Reading a minibinder interface one replacement at a time

How does a small protein hold on to a surface that offers both exposed backbone and greasy side chains? Backbone needs hydrogen-bond partners in the right geometry, while nonpolar groups need neighbours of the right shape. This is the problem posed by our target, ADP-ribose 1''-phosphate phosphatase from Diaporthales, possibly a single domain of it.

The target sequence: MFHSPITSIASIPASPDTATTTFFLHATNCLGVWGTGIAKALKEQFPAAFEADMQSCHRGCLPGKHPSGEKLDNLVGTCHLIPSNAVSNAAPFSIVCLRTSRGYGRQTKGRAGLDRKDDVLGQTRLALQDFRAQLARLGMERQKDFVVWSPRINSGGFHIPWERTEELIEEVFKGWEGTWFVMTPL

The starting binder, 63 residues long: MKKIIRESPDLSPKEIIEIFGETVIENVKESIRRGKPLSLEERAERVIERLREYSEEKKEKKK

Co-folded model of the target and the binder:
């Protein structure tokens, strides 16, 4: 039963308020790799969203090379919002990628590793502020019906205590009307 | 912005994403059946309830 593919919202008569006001948020690297945990599950269920993020990260890169240098500096600390209105196989909600670290794991030749914890925190603040700016352009600041679902961002493979990220979310979205559901223990 | 912490049952990330997606779709279908949007509270409650139901079904099958 639960192994059935999730039907894209495009195959169901639209309810724009539901699809356009629901966001699932996760932290990502800037390398376009959704390799573990929630990110892997999202890639498996919504490959078009993964492809959009991967292409965004690799735009302008040499073939066969990971993003590096100035490209990584421009990507990290940003938010990639992938709307639910994409063509077939789109998620029935918007997927939000907070680019909180340049890479993941141990740095190897040609591939960035996990950033230092203080840098991840600063980059998380910047990415949340970018998300806030994009939501403001979508008219969400006063929208009581918009909702964000997320795991404990950064607390897994990026090793940031959840409380630090939680404080940033509360600070950045102070005074906003929507609701943020945090799914634990994710 | 309100922040609400929900304890998810001990389910894999794959199971959570599948159930979440299925429930968002069912919320759209229910809104159509009723001819009006579901409230935020009902949409969220249906997600959490479905996750709990799946977890209980999984535990019962392990017996």
């Amino acid at each position: 039963m639960f192994h059935s593919p999730i039907t894209s919202i495009a195959s169901i008569p639209a309810s724009p308020d539901t699809a356009t006001t629901t966001f699932f948020l996760h932290a990502t690297n800037c390398l376009g790799v959704w390799g573990t945990g929630i990110a892997k599950a999202l890639k498996e269920q919504f490959p078009a969203a993964f492809e959009a993020d991967m292409q965004s990260c690799h735009r302008g890169c040499l073939p066969g090379k990971h993003p590096s240098g100035e490209k990584l500096d421009n990507l990290v600390g940003t938010c990639h919002l992938i709307p639910s209105n994409a063509v077939s196989n789109a998620a029935p909600f918007s997927i939000v990628c907070l680019r909180t670290s340049r890479g993941y794991g141990r740095q190897t030749k040609g591939r960035a590793g996990l950033d230092r914890k203080d840098d991840v925190l600063g980059q998380t603040r910047l990415a949340l502020q970018d998300f806030r700016a994009q939501l403001a352009r979508l008219g969400m600041e006063r929208q009581k019906d918009f909702v964000v679902w997320s795991p404990r961002i950064n607390s897994g493979g990026f090793h940031i205590p959840w409380e630090r990220t939680e404080e940033l979310i509360e600070e950045v979205f102070k005074g906003w009307e929507g609701t943020w559901f945090v799914m634990t223990p994710l | 912005m309100k922040k609400i912490i929900r304890e998810s049952p001990d389910l894999s990330p794959k199971e959570i994403i599948e159930i979440f997606g299925e429930t968002v779709i069912e919320n759209v279908k229910e809104s159509i059946r009723r001819g009006k949007p579901l409230s935020l509270e009902e949409r969220a409650e249906r997600v959490i309830e479905r996750l709990r139901e799946y977890s209980e079904e999984k535990k019962e099958k392990k017996k």

Every structure and outcome here is a computational prediction, with no experimental measurement behind it. The binder lays a strand along the target's Trp180 to Thr184 and rests two helices nearby. Each mutant is made from, and compared with, the best design so far, initially this one. Replacements are always in the binder, and the residues they touch belong to the target.

Problem. Gly21, in the binder's first helix, only grazes Pro92 and Phe93. Should Gly21→Val be avoided?

Solution. Yes, predicted binding drops. Valine reaches Phe46 and Phe93, but its branched side chain may crowd a spot where the helix needs to lie close. Added contact need not mean a better fit.

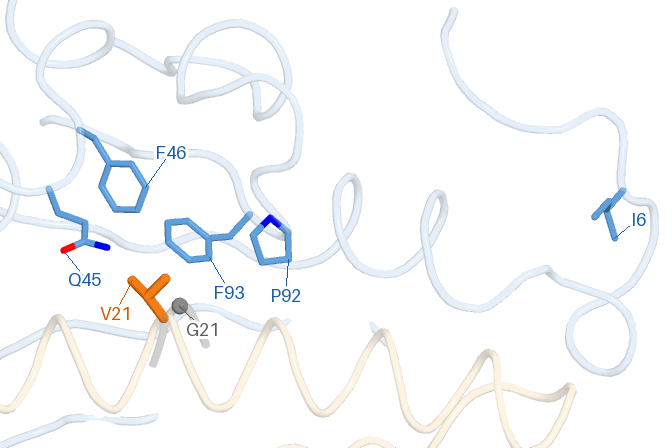
Gly21→Val near Phe46, Pro92 and Phe93, with the old residue gray, the new one orange and the target's residues blue. Only one of the repeated predictions is pictured each time, with dashes for its possible hydrogen bonds; some don't hold up in repeat predictions, and the text doesn't count them.

Problem. The binder's Met1 nestles among Phe146, Phe173, Trp176, Trp180 and their neighbours; Ile17 touches Phe24, Ile38, Ala41, Leu42 and Gln45. Would Met1→Leu + Ile17→Leu make binding worse or better?

Solution. Far worse, by prediction. Leu1 loses Phe146 and its packing against Trp176, and Leu17 loses Gln45. Leucine may lack methionine's reach, though this pair cannot separate the two effects.

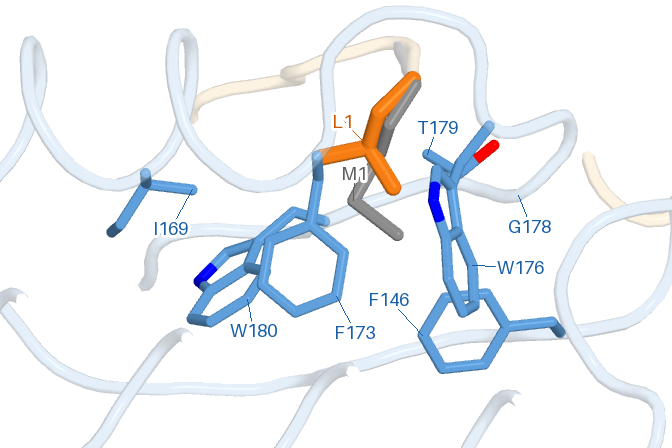
Met1→Leu among Phe146, Phe173, Trp176 and Trp180.

Problem. Arg6 lies against Phe181 and makes backbone hydrogen bonds with Val182 and Thr184. Phe20 sits among Phe24, Phe93 and Trp149. Is Arg6→Asn + Phe20→Tyr a stronger binder than the best design so far?

Solution. No, it is predicted to be far weaker, and no reliable binding arrangement emerges. Burying tyrosine's hydroxyl could be costly, and asparagine is a poor strand former; either might be responsible.

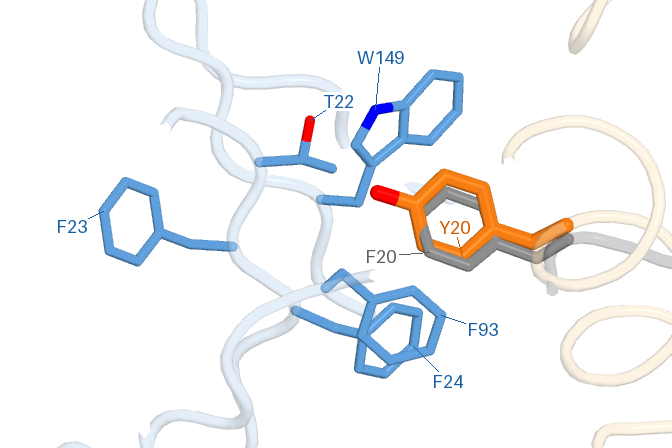
Phe20→Tyr beside Phe24, Phe93 and Trp149.

Problem. Consider Phe20 alone, in that same aromatic cluster. Does Phe20→Met improve binding, or is it a liability?

Solution. It is a predicted liability. Methionine keeps Phe24 and Trp149 but trades Phe93 for Met183, with small adjustments elsewhere. A flat, nonpolar ring probably fills this space better than a flexible chain.

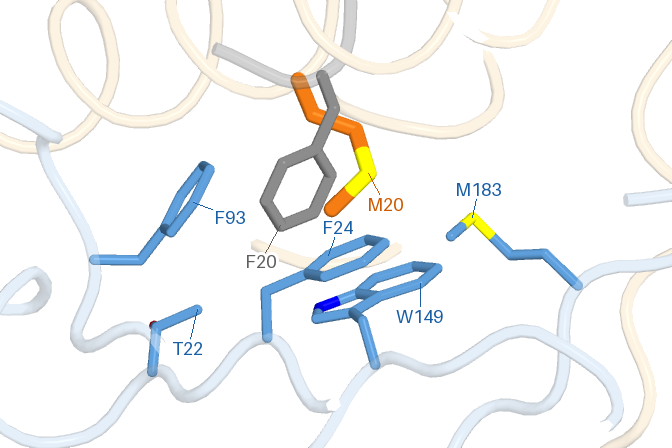
Phe20→Met with Phe24, Phe93, Trp149 and Met183.

Problem. Ile17 and Phe20 occupy neighbouring hydrophobic patches that share Phe24. Is the effect of Ile17→Trp + Phe20→Lys on affinity enhancing, neutral or detrimental?

Solution. Detrimental, as modelled. The binder docks differently, with Trp17 against Gly37 and Lys20 against Pro185 and Leu186, hydrogen bonding to the latter's backbone. Both leave their patches, which presumably accommodate this bulk and charge poorly.

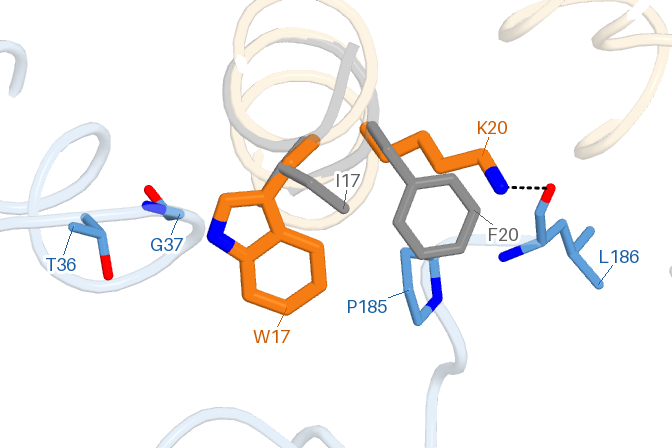
Ile17→Trp + Phe20→Lys near Gly37, Pro185 and Leu186, with the old binder laid onto the new pose.

Problem. Ile17 rests on Phe24 and the target helix carrying Ile38 and Leu42, while Leu51 just brushes Met183. Does Ile17→Leu + Leu51→Ala undermine what the best design so far does well?

Solution. Yes, predicted binding falls sharply, and the binder cannot be placed with confidence. So slight a contact at Leu51 hardly explains this; alanine might instead loosen the binder's own core.

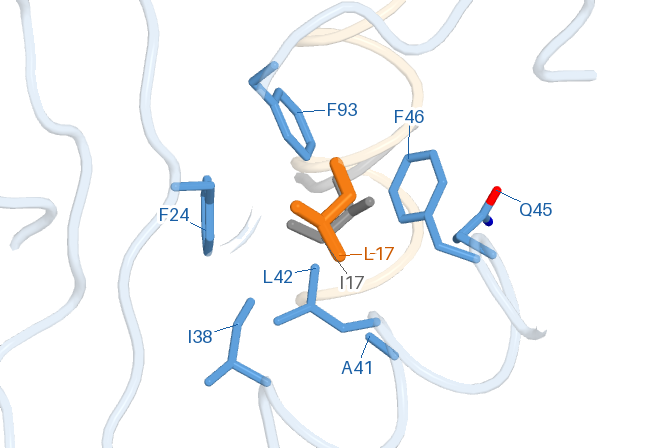
Ile17→Leu with Phe24, Ile38, Ala41, Leu42 and Gln45.

Problem. Ile4 touches Thr179 and Phe181 and pairs its backbone with Trp180 and Val182. Arg43 hydrogen bonds to the backbone of Asp145. Should Ile4→Phe + Arg43→His be avoided?

Solution. Yes, computed binding drops steeply, leaving no trustworthy model of the complex. Phenylalanine may crowd the paired strands, and histidine may fall short of Asp145, but neither is tested alone.

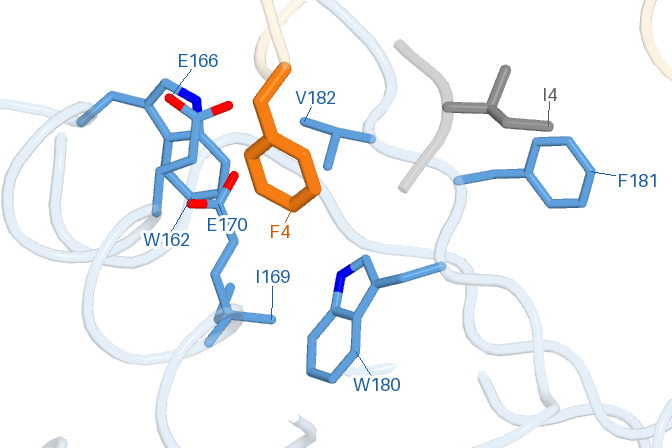
Ile4→Phe near Trp180, Phe181 and Val182, with the variant laid onto the earlier design's pose.

Problem. Ile16 contacts Met183 and Leu186, and Glu18 leans on Gln45 and hydrogen bonds to it. Would Ile16→Val + Glu18→Gly make binding worse or better?

Solution. Neither, according to the prediction. Valine keeps both partners, glycine nearly lets go of Gln45, and Arg43 loses its bond to Asp145. These hydrogen bonds seem to add little, perhaps because water can substitute. The starting design stays.

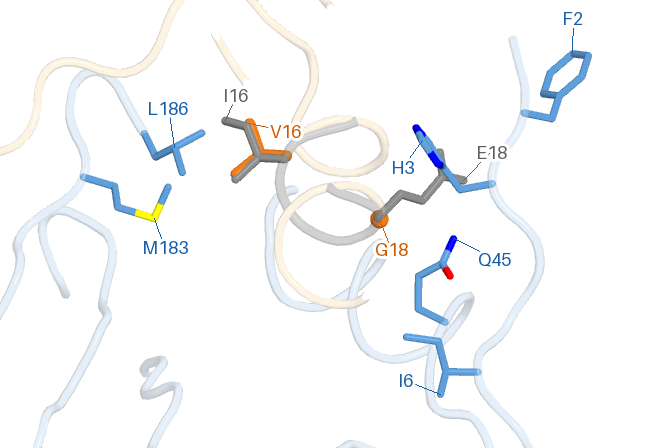
Ile16→Val + Glu18→Gly with Gln45, Met183 and Leu186.

Problem. Glu7, on the binder's strand, scarcely reaches Thr184, and Ile17 sits in its patch beside Phe24. Is Glu7→Leu + Ile17→Leu a stronger binder than the best design so far?

Solution. Yes, it is predicted to be stronger, and both replacements carry forward. Leu7 lies against Phe181 and Met183 and makes the backbone bonds to Val182 and Thr184 that Arg6 made before. Leu17 keeps its partners except Gln45. The pose shifts, and Lys2 gains a salt bridge with Glu177. The strand appears to slide by one residue, presenting leucine to a greasy surface, although neither replacement can claim sole credit.

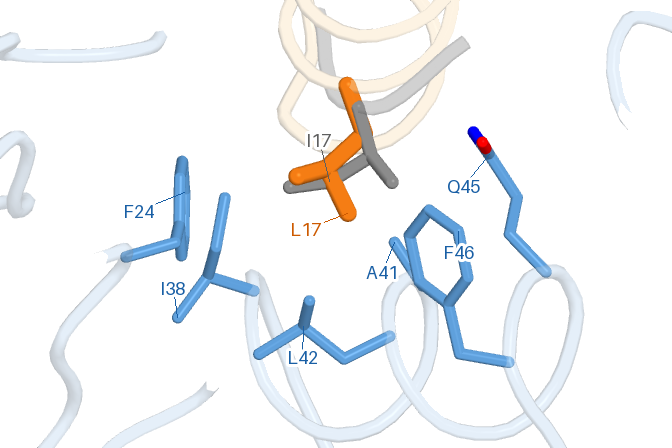
Ile17→Leu with Phe24, Ile38, Ala41 and Leu42.

Problem. Besides that salt bridge, Lys2 makes backbone bonds with Trp176 and Gly178. Leu17 touches Phe24, Ile38, Ala41 and Leu42. Does Lys2→Glu + Leu17→Phe improve binding, or is it a liability?

Solution. It is a serious liability in the model. The pose shifts, Glu2 ends up near the like-charged Glu170, Phe17 retains only Ala41 and Leu42, and the binder's Met1 loses Phe146. Charge repulsion and excess bulk are both plausible causes.

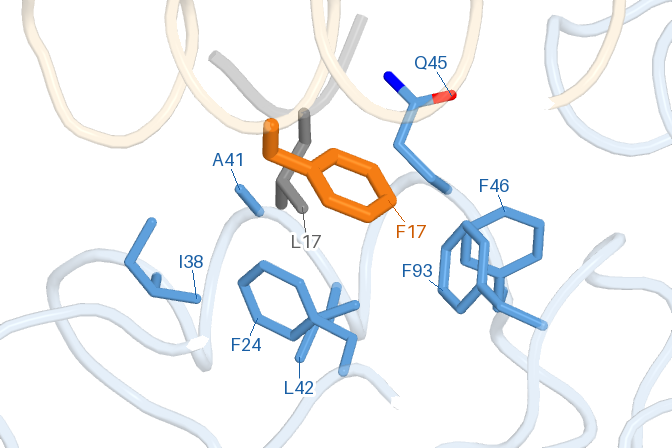
Leu17→Phe with Phe24, Ile38, Ala41 and Leu42.

Problem. The binder's Met1 now contacts Phe146, Phe173, Gly178, Thr179 and Trp180, with a backbone bond to Phe173. Is Met1→Val enhancing, neutral or detrimental to affinity?

Solution. Strongly detrimental, by prediction. Valine merely skims the stretch from Trp176 to Trp180, and binder contacts with Thr179 and Pro185 disappear elsewhere. It is probably too short to anchor the chain in this aromatic pocket.

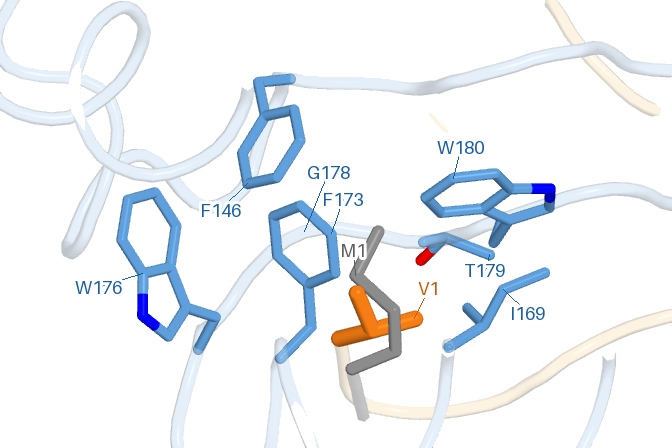
Met1→Val with Phe146, Phe173, Trp176 and Trp180.

Problem. Ile19 has no lasting target contact, and Arg43 now only grazes Thr22, Asp145 and Val147. Does Ile19→Leu + Arg43→Leu undermine what the best design so far does well?

Solution. Yes, predicted binding suffers badly, and the binder's placement becomes uncertain. The contacts do not explain why; an effect on the binder's own fold is possible.

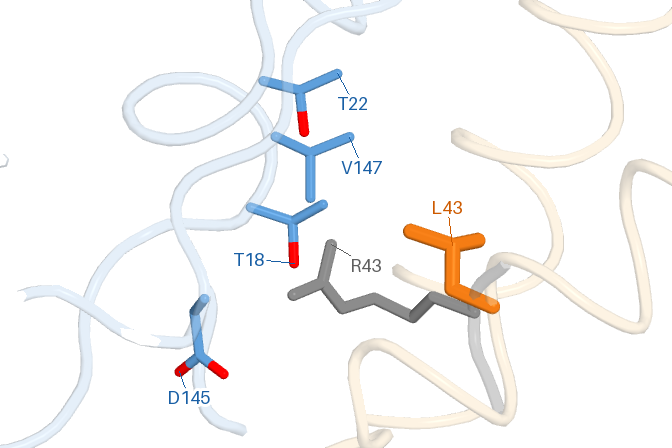
Arg43→Leu near Thr18, Thr22, Asp145 and Val147.

Problem. Pro9, at the end of the binder's strand, makes marginal contact with Thr184. Should Pro9→Leu be avoided?

Solution. No, it boosts predicted binding and is carried forward. Leu9 makes backbone hydrogen bonds with Thr184 and Leu186. Elsewhere, Ser8 gains Leu186, Arg43 gains Thr18 and Ile48 gains Trp149. Proline has no amide hydrogen to donate, so replacing it probably lets the strand pairing run further.

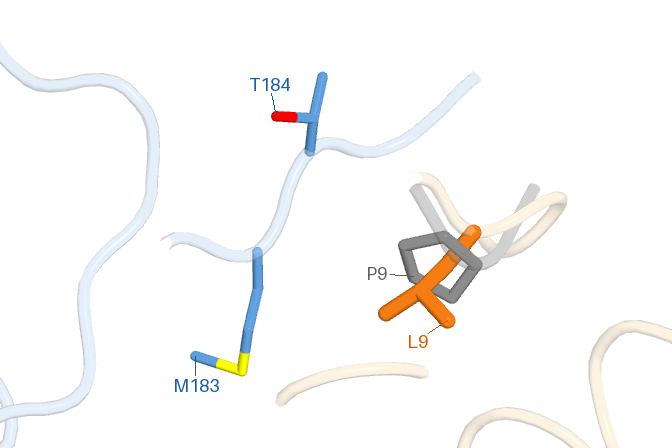
Pro9→Leu beside Met183 and Thr184.

Problem. The binder's Met1 still occupies the pocket of Phe146, Phe173 and Trp180. Would Met1→Leu, on its own, make binding worse or better?

Solution. Worse, as computed. Leucine retains Phe173, Gly178 and Trp180 and adds a backbone bond to Trp176, but loses Phe146 and Thr179. Like valine, it misses Phe146, suggesting that the pocket prefers a long, unbranched chain.

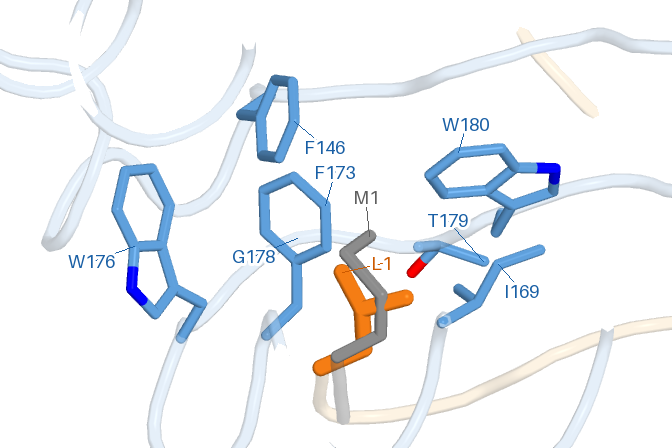
Met1→Leu with Phe146, Phe173, Thr179 and Trp180.

Problem. The binder's Pro13 touches Gly37, Ile38 and Pro185, and Phe20 remains among Phe24, Phe93 and Trp149. Is Pro13→Ser + Phe20→Pro a stronger binder than the best design so far?

Solution. No, it is expected to be far weaker, with no dependable docking. Proline at position 20 removes the aromatic ring and probably disrupts the helix, while serine offers less nonpolar surface. Their shares are unknown.

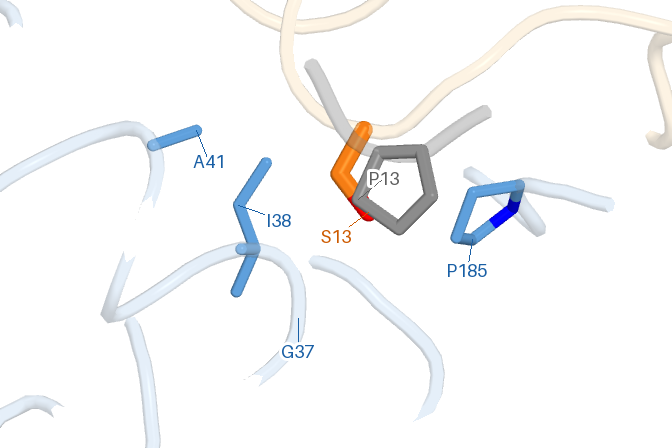
Pro13→Ser near Gly37, Ile38 and Pro185.

Problem. Arg6 now forms a salt bridge with Glu166, and Val24 touches Pro92 and Phe93. Does Arg6→His + Val24→Met improve binding, or is it a liability?

Solution. It improves predicted binding, and both replacements carry forward. His6 hydrogen bonds to Glu166 and rests against Trp162 and Val182. Met24 keeps Pro92 and exchanges Phe93 for Thr22. Histidine's mix of ring packing and polarity may help, as may methionine's reach.

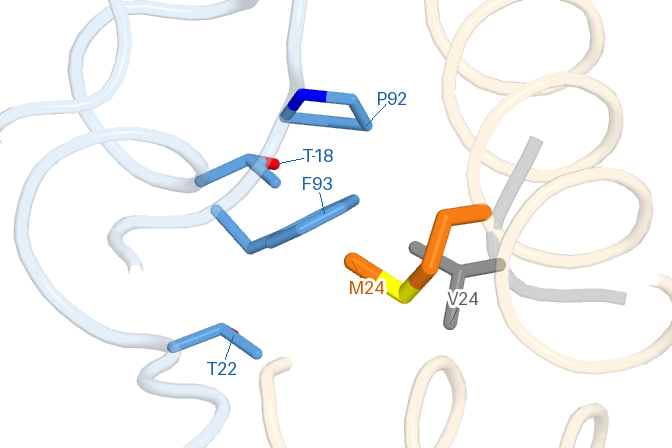
Val24→Met with Thr22, Pro92 and Phe93.

Problem. Lys2 touches Glu177 and bonds through its backbone to Trp176 and Gly178; Phe20 holds its aromatic cluster. Is Lys2→Leu + Phe20→Asn enhancing, neutral or detrimental to affinity?

Solution. Severely detrimental, in the prediction. Leu2 moves into the pocket while the binder's Met1 loses Phe146 and Phe173, and Asn20 hardly reaches Trp149 or Met183. Two hydrophobic anchors are disturbed at once, and either could account for the loss.

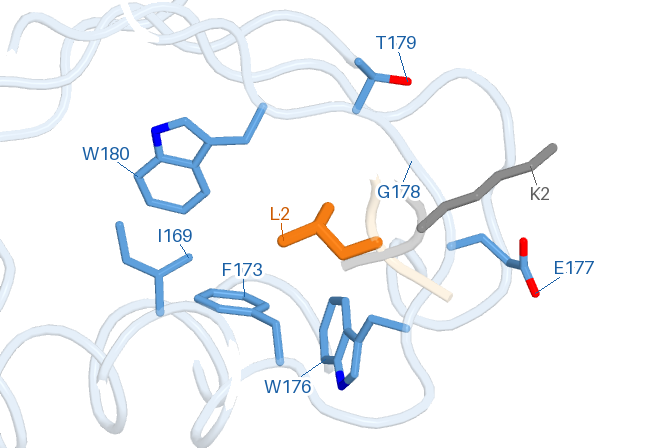
Lys2→Leu near Phe173, Trp176, Glu177 and Trp180.

Problem. Glu49 and Tyr54, in the binder's second helix, have no persistent target contacts. Does Glu49→Asp + Tyr54→Val undermine what the best design so far does well?

Solution. No, its predicted binding keeps pace. Neither new residue engages the target, which probably explains the tolerance. The pair is not carried forward.

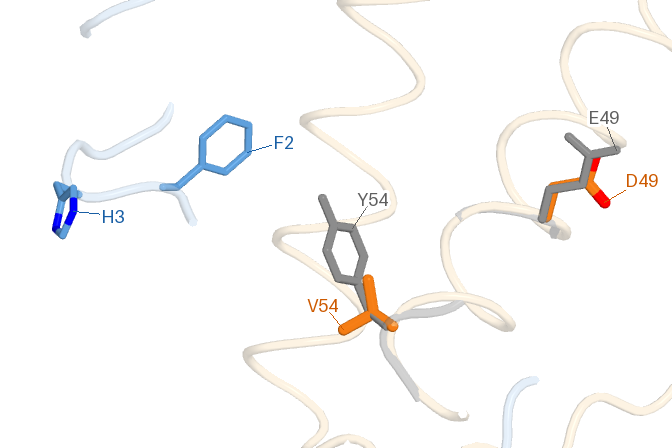
Glu49→Asp + Tyr54→Val, with the target's Phe2 and His3.

The best design overall therefore carries Arg6→His + Glu7→Leu + Pro9→Leu + Ile17→Leu + Val24→Met. It is predicted to bind far better than the start, with a confidently modelled interface.

Its sequence: MKKIIHLSLDLSPKEILEIFGETMIENVKESIRRGKPLSLEERAERVIERLREYSEEKKEKKK

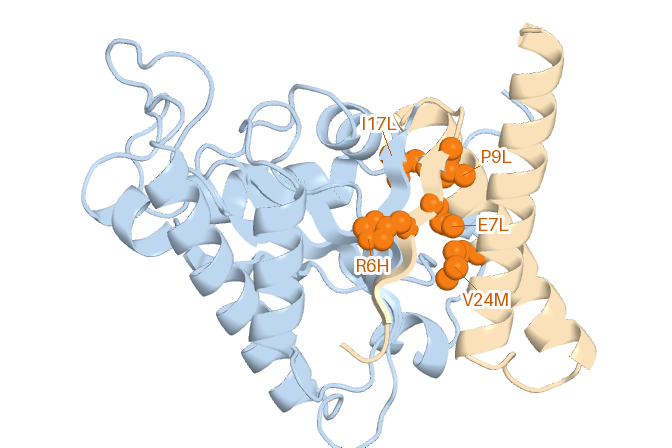
The whole final complex, with the target pale blue, the binder pale orange and side chains that differ from the start as orange spheres.

What does this target want, then? The predictions favor a binder strand paired along the target's Trp180 to Leu186, with a backbone donor at position 9 and nonpolar side chains at 5, 7 and 9 covering Phe181 and Met183. They favor long, flexible methionine at position 1, among Phe146, Phe173 and Trp180. Lysine at 2 beside Glu177 and histidine at 6 beside Trp162 and Glu166 suit the acidic surroundings, though neither was tested alone.

On the binder's first helix, they favor phenylalanine at 20 against Phe24, Phe93 and Trp149, a medium aliphatic residue at 17 and glycine at 21, with methionine at 24 reaching Thr22 and Pro92. The second helix adds nonpolar contacts through Leu40, Ala44, Val47 and Ile48, chiefly around Val147, Trp149 and Phe181.

The predictions argue against branched residues at 1, proline at 9, valine at 21 and giving up phenylalanine at 20. Paired replacements also cast suspicion on large rings at 17, negative charge at 2 and changes to Arg43. Positions 16, 18, 49 and 54 tolerate the replacements tried, but slight contact with the target is no guarantee that a residue is free to change.